Designing a minibinder against a bacterial ketosteroid isomerase-related protein

The starting design is a 69-residue minibinder that lays its first and third helices against its target, a bacterial ketosteroid isomerase-related protein. No experiment stands behind the structures or the binding outcomes described here; all are computed predictions.

The starting design reads: SEEEEEQREILRSIAEMLIEQLEDMIRNGEVENPEAGQRLIDEARYAIEYGSLEELRRAVFNLEFFIYN

The target reads: MTDEPALDQLLDAFNAHDLDRIMRLFTDDCVLETPRGPDPWGTRYSGAAAVREGLAARFSGIPDVHYGEDEHWSCGDHAVSRWLLTGTTTSGEEVRVRGCDLFDLASDGRIRRKDSYWKIVTQGQPGAAAATEVTGG

In silico complex, binder last:
Amino acid sequence: MTDEPALDQLLDAFNAHDLDRIMRLFTDDCVLETPRGPDPWGTRYSGAAAVREGLAARFSGIPDVHYGEDEHWSCGDHAVSRWLLTGTTTSGEEVRVRGCDLFDLASDGRIRRKDSYWKIVTQGQPGAAAATEVTGG
Amino acid sequence: SEEEEEQREILRSIAEMLIEQLEDMIRNGEVENPEAGQRLIDEARYAIEYGSLEELRRAVFNLEFFIYN
């Protein structure tokens, strides 16, 4: 998998919420590990059908979810993307969080594992309105 | 369709797992707003039995978001 065109295609498919395009980039035996869940790896979805439904739930729950400010790297059979996830849930809750994905790639360049991580944004923090920063020299 | 039935079964399995987790959290006093949590459980159970595929997907998301953010 090339570092820019293939990962750009994946993010474009995510931002279009196009599950068919997304799943064509995954192997049949792929794994999705979500950023939160009851286990150290979040919730693990195994197999293309389960991964598809995990992603479908994300798009249903945050209909305007968007991954921006993205950067991508790849090396051998691994890749990394990081991005800023934004959107509003169907219940009106705002989501604005930095996250990243670690990918394991199959020999044909398709994704065998998507391992997702989010920053922890403490409750009550405004998104872009009041950034918290500590500066030193 | 048979594909839709498989999708529904996957989503039901996820929803039932999340319902069990949230019910445990409510029993243990770990939920700030247990009434909101119970409403999401009730909505998910309704979606399992009567809802469209999209309603079930939304119910799964709402449970997960409530439990984990």

The binder's first helix meets target Y45 and the helical residues A49, A50 and E53. Its third helix follows the same target helix from E53 to G61, and also reaches target I62, T89, T90, E93, V95 and the loop at R36 and G37. Each mutant carries one replacement in the incumbent, the best binder design so far.

Is the F65K mutant predicted to strengthen or weaken binding to the target? It is predicted to weaken it greatly. Binder F65, on the third helix, rests against target T89, E93 and V95, and with lysine there the binder cannot be placed reliably. Lysine could in principle pair with target E93, but this patch appears to prefer a broad nonpolar ring.

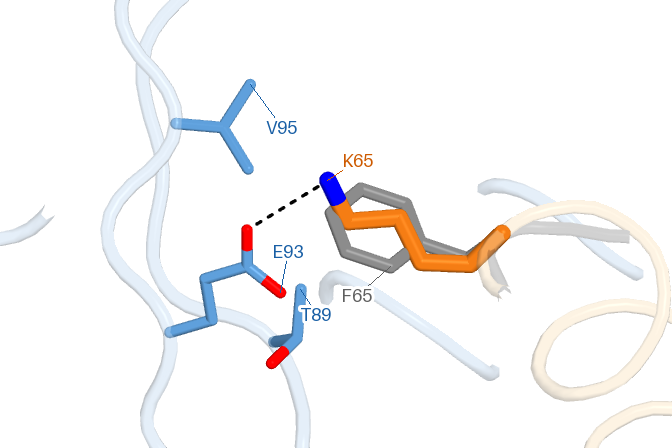
F65K beside target T89, E93 and V95, with the old side chain in gray, the new one in orange and target residues in blue. Each close-up shows one of several predicted models, with close polar atoms joined by dashes; the text counts only contacts that most of the models share.

How does R58Y look for binding? Poor; predicted binding deteriorates. On the third helix, tyrosine lies against target S60 and T90 just as arginine does, so the contacts do not explain the loss. A rigid ring may fit less comfortably beside these small side chains than a flexible arginine.

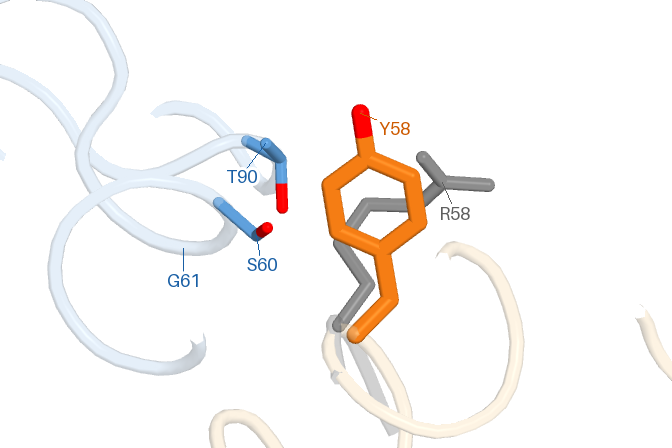
R58Y with target S60, G61 and T90.

Does E64M affect how the binder binds the target? It seems to: predicted binding weakens sharply. Binder E64, on the third helix, only grazes target T34, R36 and Y45, yet the mutant has no dependable binding position. A carboxylate may suit these hydroxyl-bearing and basic neighbors in a way that methionine cannot.

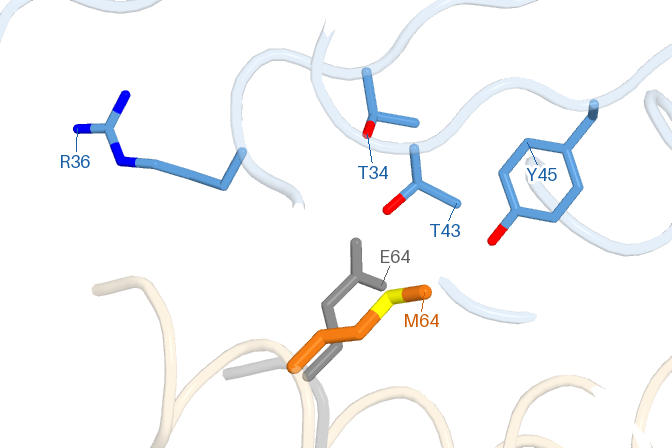
E64M with target T34, R36, T43 and Y45.

Is the interaction with the target likely to be reinforced by N62S? No, it is predicted to stay about as it is. Binder N62, on the third helix, brushes target T90, while the shorter serine makes no lasting contact. Binder R58 also loses touch with T90, at little apparent cost. The starting design remains the incumbent.

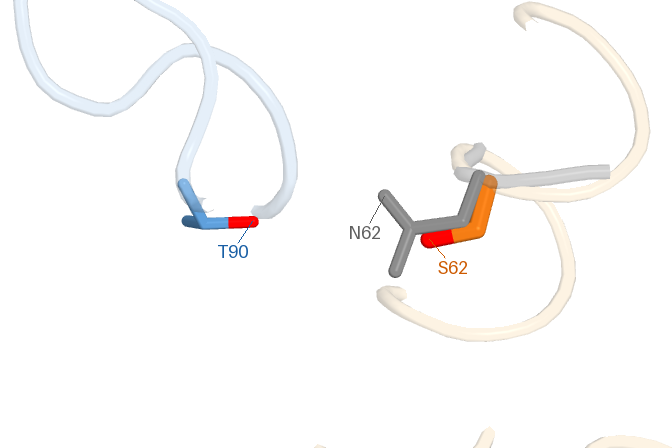
N62S with target T90.

Is the I14M mutant predicted to bind more strongly or more weakly? More strongly, by the prediction. Binder I14, on the first helix, leans on target Y45; methionine keeps that contact and also reaches target E53. Its longer, unbranched side chain probably spans the gap between the tyrosine ring and the carbon stem of the glutamate. I14M is carried forward in the new incumbent.

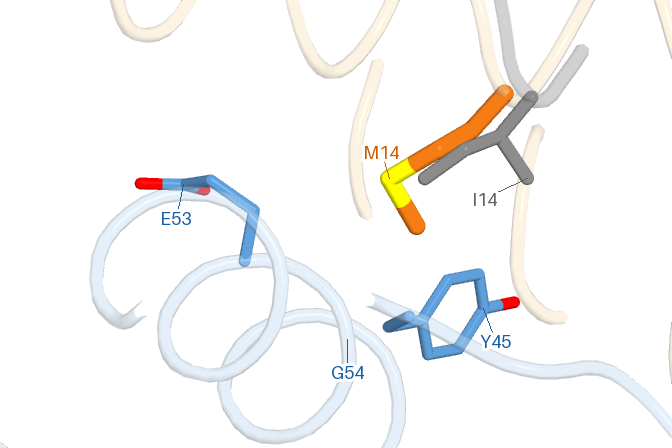
I14M with target Y45, E53 and G54.

How does E64L look for binding? Very poor; modelled binding falls steeply. In the incumbent, E64 makes only glancing contact with target T34 and Y45, but leucine leaves the complex without a trustworthy arrangement. Like methionine, it puts a nonpolar group where the acid was, which suggests that this spot is no place to add hydrophobic surface.

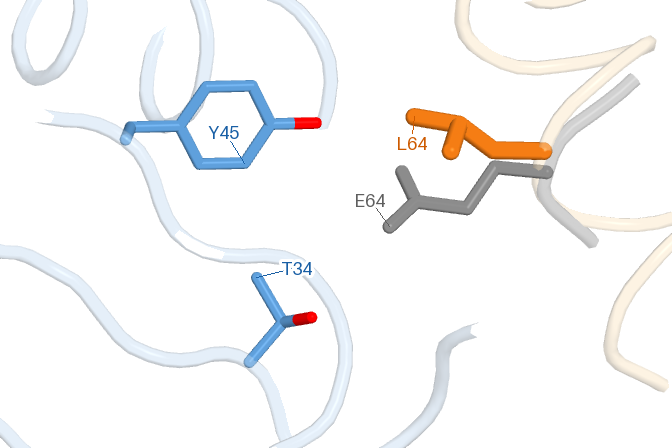
E64L with target T34 and Y45.

Does F61G change how well the binder holds the target? It seems to: computed binding is far weaker. Binder F61, on the third helix, sits among target A57, G61, I62 and T89. Glycine removes the whole side chain, and the binder's placement becomes uncertain. The ring probably fills a shallow, largely nonpolar hollow over the target's small alanine and glycine.

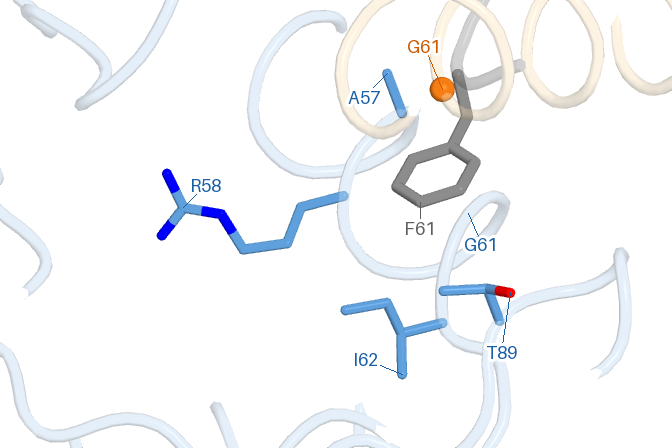
F61G with target A57, R58, G61, I62 and T89.

Is the interaction likely to be reinforced by F61Y? No, it is predicted to be badly undermined. Tyrosine keeps the ring that meets target A57, G61, I62 and T89 and adds only a hydroxyl, yet no reliable complex emerges. The site may have neither room nor a hydrogen-bond partner for that polar tip.

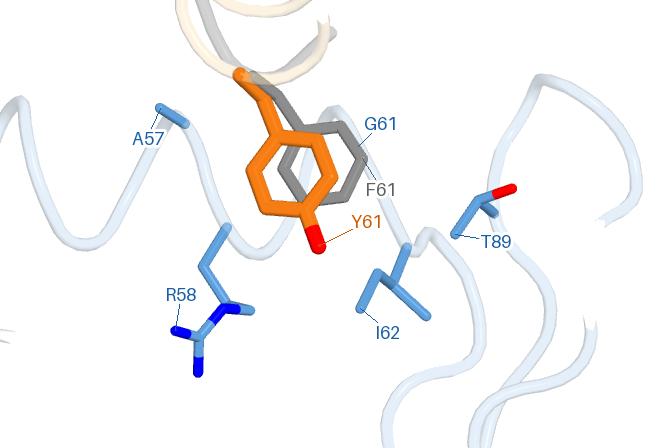
F61Y with target A57, R58, G61, I62 and T89.

Is R57Y predicted to strengthen or weaken binding? It is predicted to weaken it severely. Binder R57, on the third helix, forms a salt bridge with target E53 and touches A56. Tyrosine instead hydrogen-bonds to target E53 and lies against E53, A56 and A57. Elsewhere, binder R58 gains a hydrogen bond to target S60, while binder F61 loses target A57 and binder Y68 loses target P38. The new contacts apparently cannot repay the lost charge pair and the disturbed packing.

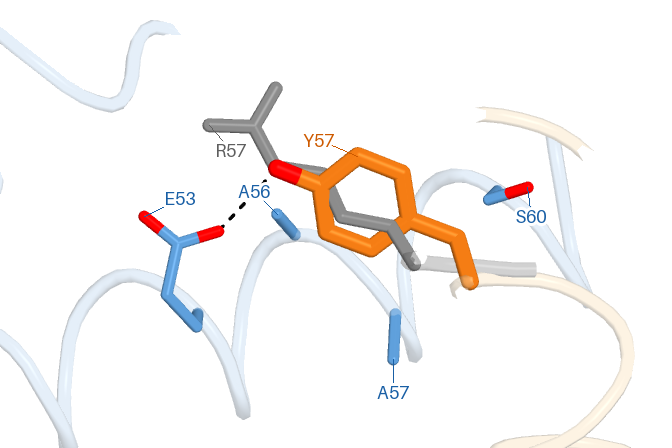
R57Y with target E53, A56, A57 and S60.

How does E64K look for binding? Very poor; predicted binding drops a long way. Lysine reverses the charge of a residue that just skims target T34 and Y45, and the binder has no well-defined position. Such light contacts do not account for the size of the loss, but with methionine, leucine and lysine all failing, the negative charge itself may matter.

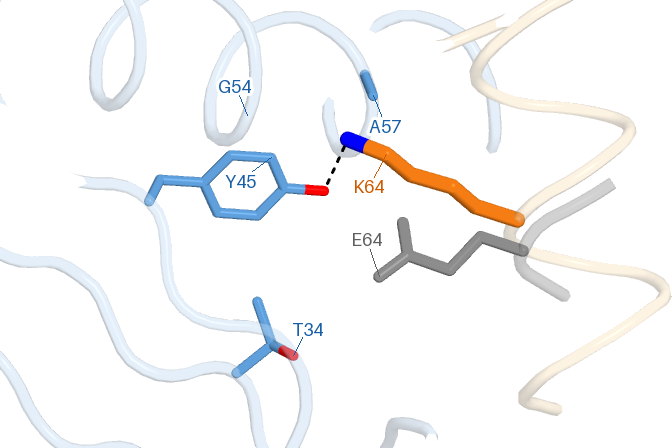
E64K with target T34, Y45, G54 and A57.

Does F61H affect binding to the target? It seems to: binding is expected to be much weaker. Histidine offers a smaller, more polar ring where phenylalanine meets target A57, G61, I62 and T89, and the mutant cannot be positioned with confidence. Being aromatic is apparently not enough for this patch.

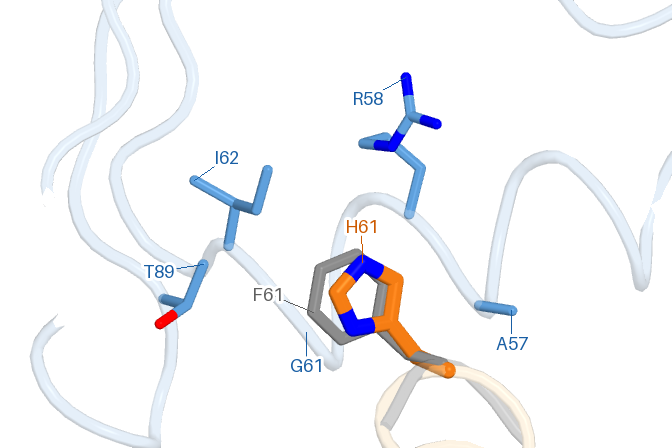
F61H with target A57, R58, G61, I62 and T89.

Is F61T likely to reinforce the interaction? No, the prediction has it greatly undermined, with no convincing bound arrangement. Threonine is short, branched and polar, so it probably cannot bridge from target A57 and G61 to I62 and T89 as phenylalanine does. It is also less at home in a helix.

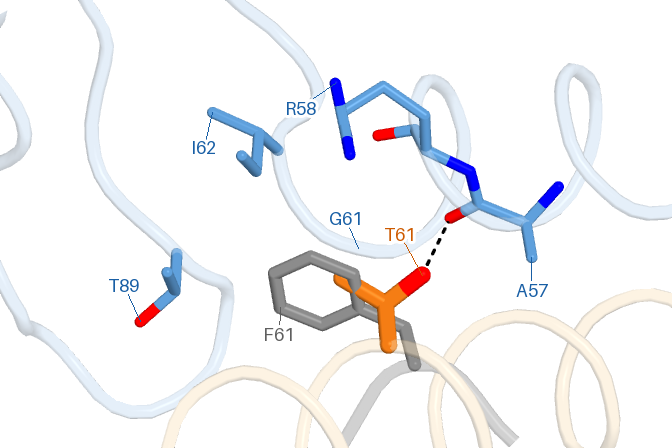
F61T with target A57, R58, G61, I62 and T89.

Is the R58E mutant predicted to strengthen or weaken binding? Neither; predicted binding stays about the same. In the incumbent, R58 rests on target T90. Glutamate keeps that contact and adds a hydrogen bond to it, while binder Y68 loses target P38. Since reversing the charge does so little, the positive charge seems dispensable here. The replacement is not kept.

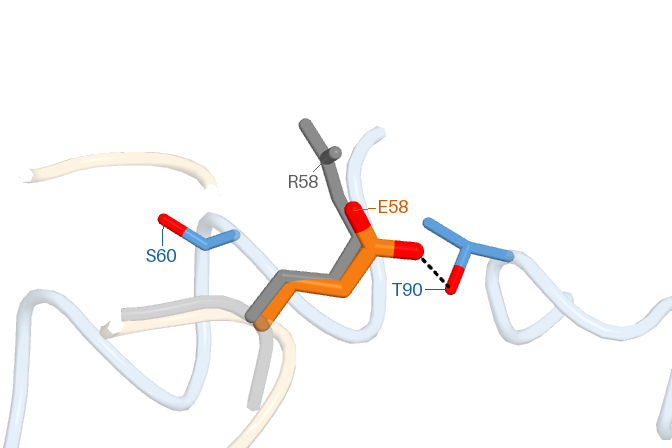
R58E with target S60 and T90.

How does E6F look for binding? Very poor; computed binding deteriorates sharply. Binder E6, on the first helix, scarcely reaches target A49, whereas phenylalanine settles against it. That added contact does not explain the loss. Possibly a large nonpolar ring at the rim stays too exposed to water, or the glutamate helps the binder's own helix.

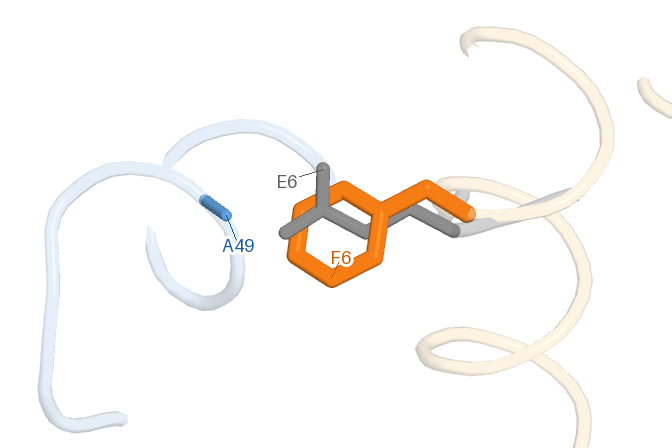
E6F with target A49.

Does R58L affect how the binder binds the target? It seems to: predicted binding improves. Leucine touches target T90 as arginine does, and binder Y68 loses target P38, so the contacts alone do not show why. A medium-sized aliphatic side chain may suit the threonine's methyl group better than charged arginine or glutamate, without the bulk of tyrosine. R58L joins I14M in the incumbent.

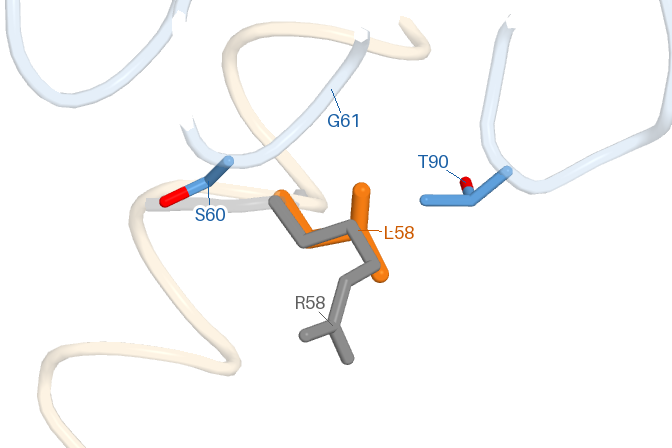
R58L with target S60, G61 and T90.

Is the interaction likely to be reinforced by F61G, now made in this new incumbent? No, it is again predicted to be heavily undermined. This time the binder can be placed, but of the ring's partners, target A57, G61, I62 and T89, glycine keeps only a faint touch on A57. Binder V60 gains contact with target A57, and binder N62 a hydrogen bond to target T90. Meanwhile binder E54 loses its hydrogen bond to target S60, and binder R57 its contact with target A56. The neighbors seem to shift without making up for the ring.

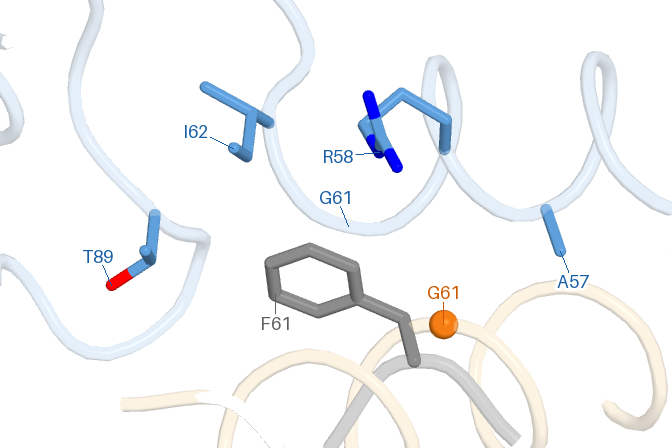
F61G with target A57, R58, G61, I62 and T89.

Is F65N predicted to tighten or loosen binding? It is predicted to loosen it. Asparagine hydrogen-bonds to target E93 but gives up the ring's packing against T89, E93 and V95. Together with the lysine mutant, this suggests that covering the patch is worth more than offering its glutamate a polar partner.

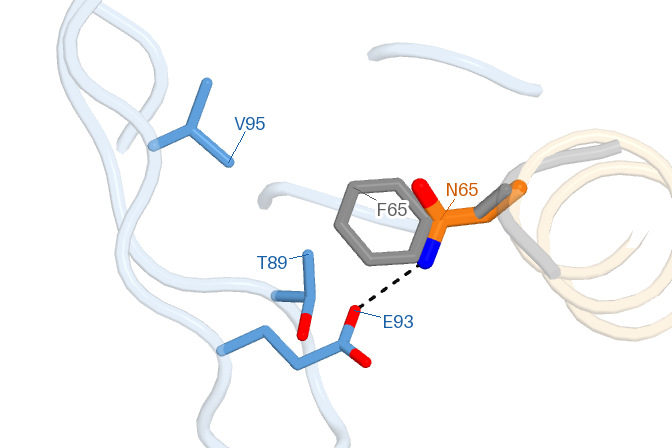
F65N with target T89, E93 and V95.

How does E32R look for binding? Poor; modelled binding declines. Binder position 32 lies in a loop, and neither glutamate nor arginine makes a persistent contact with the target, so the contacts offer no explanation. An effect on the binder's overall charge or its own fold is possible.

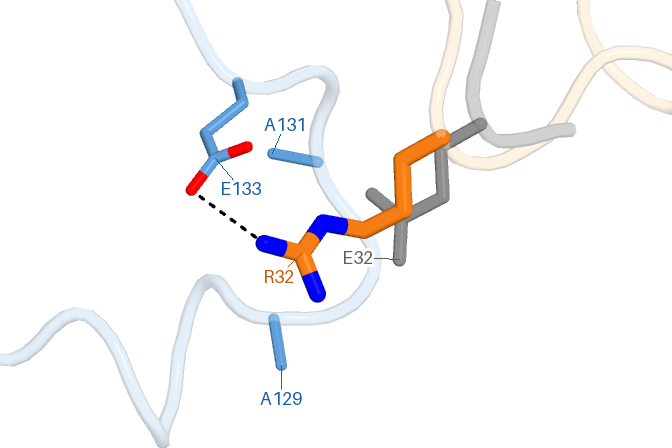
E32R with target A129, A131 and E133.

Does L11M affect binding to the target? It doesn't appear to: predicted binding is about level. On the first helix, methionine lies against target E53 as leucine does. Binder M14 gains target T43 but loses E53, binder Q7 loses its hydrogen bond to target E53, and binder Y68 regains target P38. These shifts may cancel, and the incumbent keeps its leucine.

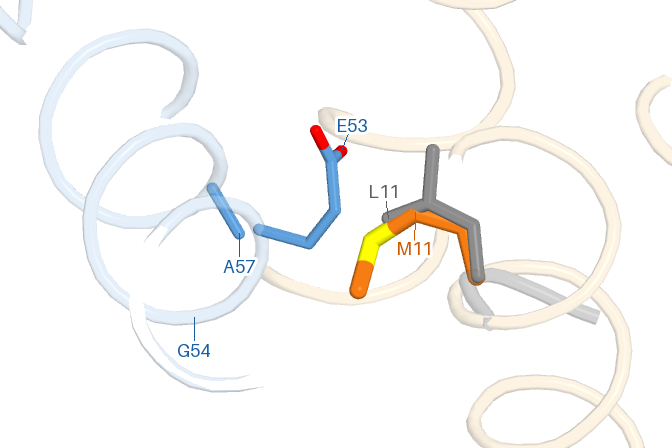
L11M with target E53, G54 and A57.

The best design overall carries I14M and R58L. It is predicted to bind far better than the starting design, and its interface is modelled with confidence.

Its sequence reads: SEEEEEQREILRSMAEMLIEQLEDMIRNGEVENPEAGQRLIDEARYAIEYGSLEELRLAVFNLEFFIYN

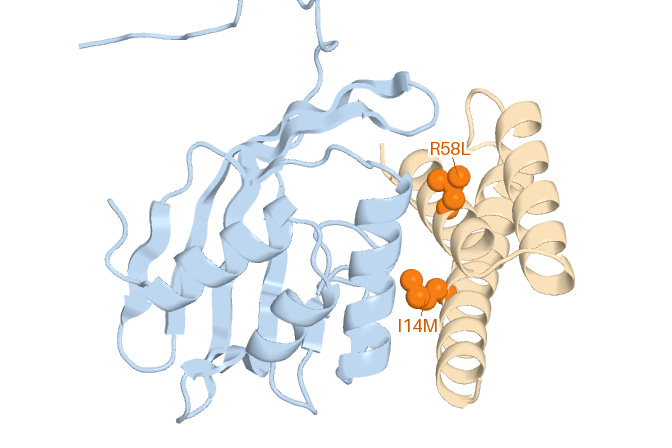
The whole final complex, with the target in pale blue, the binder in pale orange and the side chains changed by I14M and R58L as orange spheres.

Against this target, the predictions favor a third helix carrying phenylalanines at 61 and 65. Binder F61 covers target A57, G61, I62 and T89, where glycine, threonine, histidine and even tyrosine are very costly substitutes. Binder F65 covers target T89, E93 and V95, where lysine and asparagine both fall short. They also favor binder R57 in a salt bridge with target E53, a residue that binder Q7, I10, L11 and M14 surround from the first helix. Binder E54 and Y68 add hydrogen bonds to target S60 and R36, the latter involving the backbone, though no mutant tests either position.

The predicted gains come from nonpolar side chains of moderate size: methionine at binder position 14, reaching target Y45 and E53, and leucine at position 58, against target T90. The predictions argue against tyrosine at binder position 57 or 58 and phenylalanine at 6, and for keeping the binder's glutamates at 6, 32 and 64, however little of the target they appear to touch.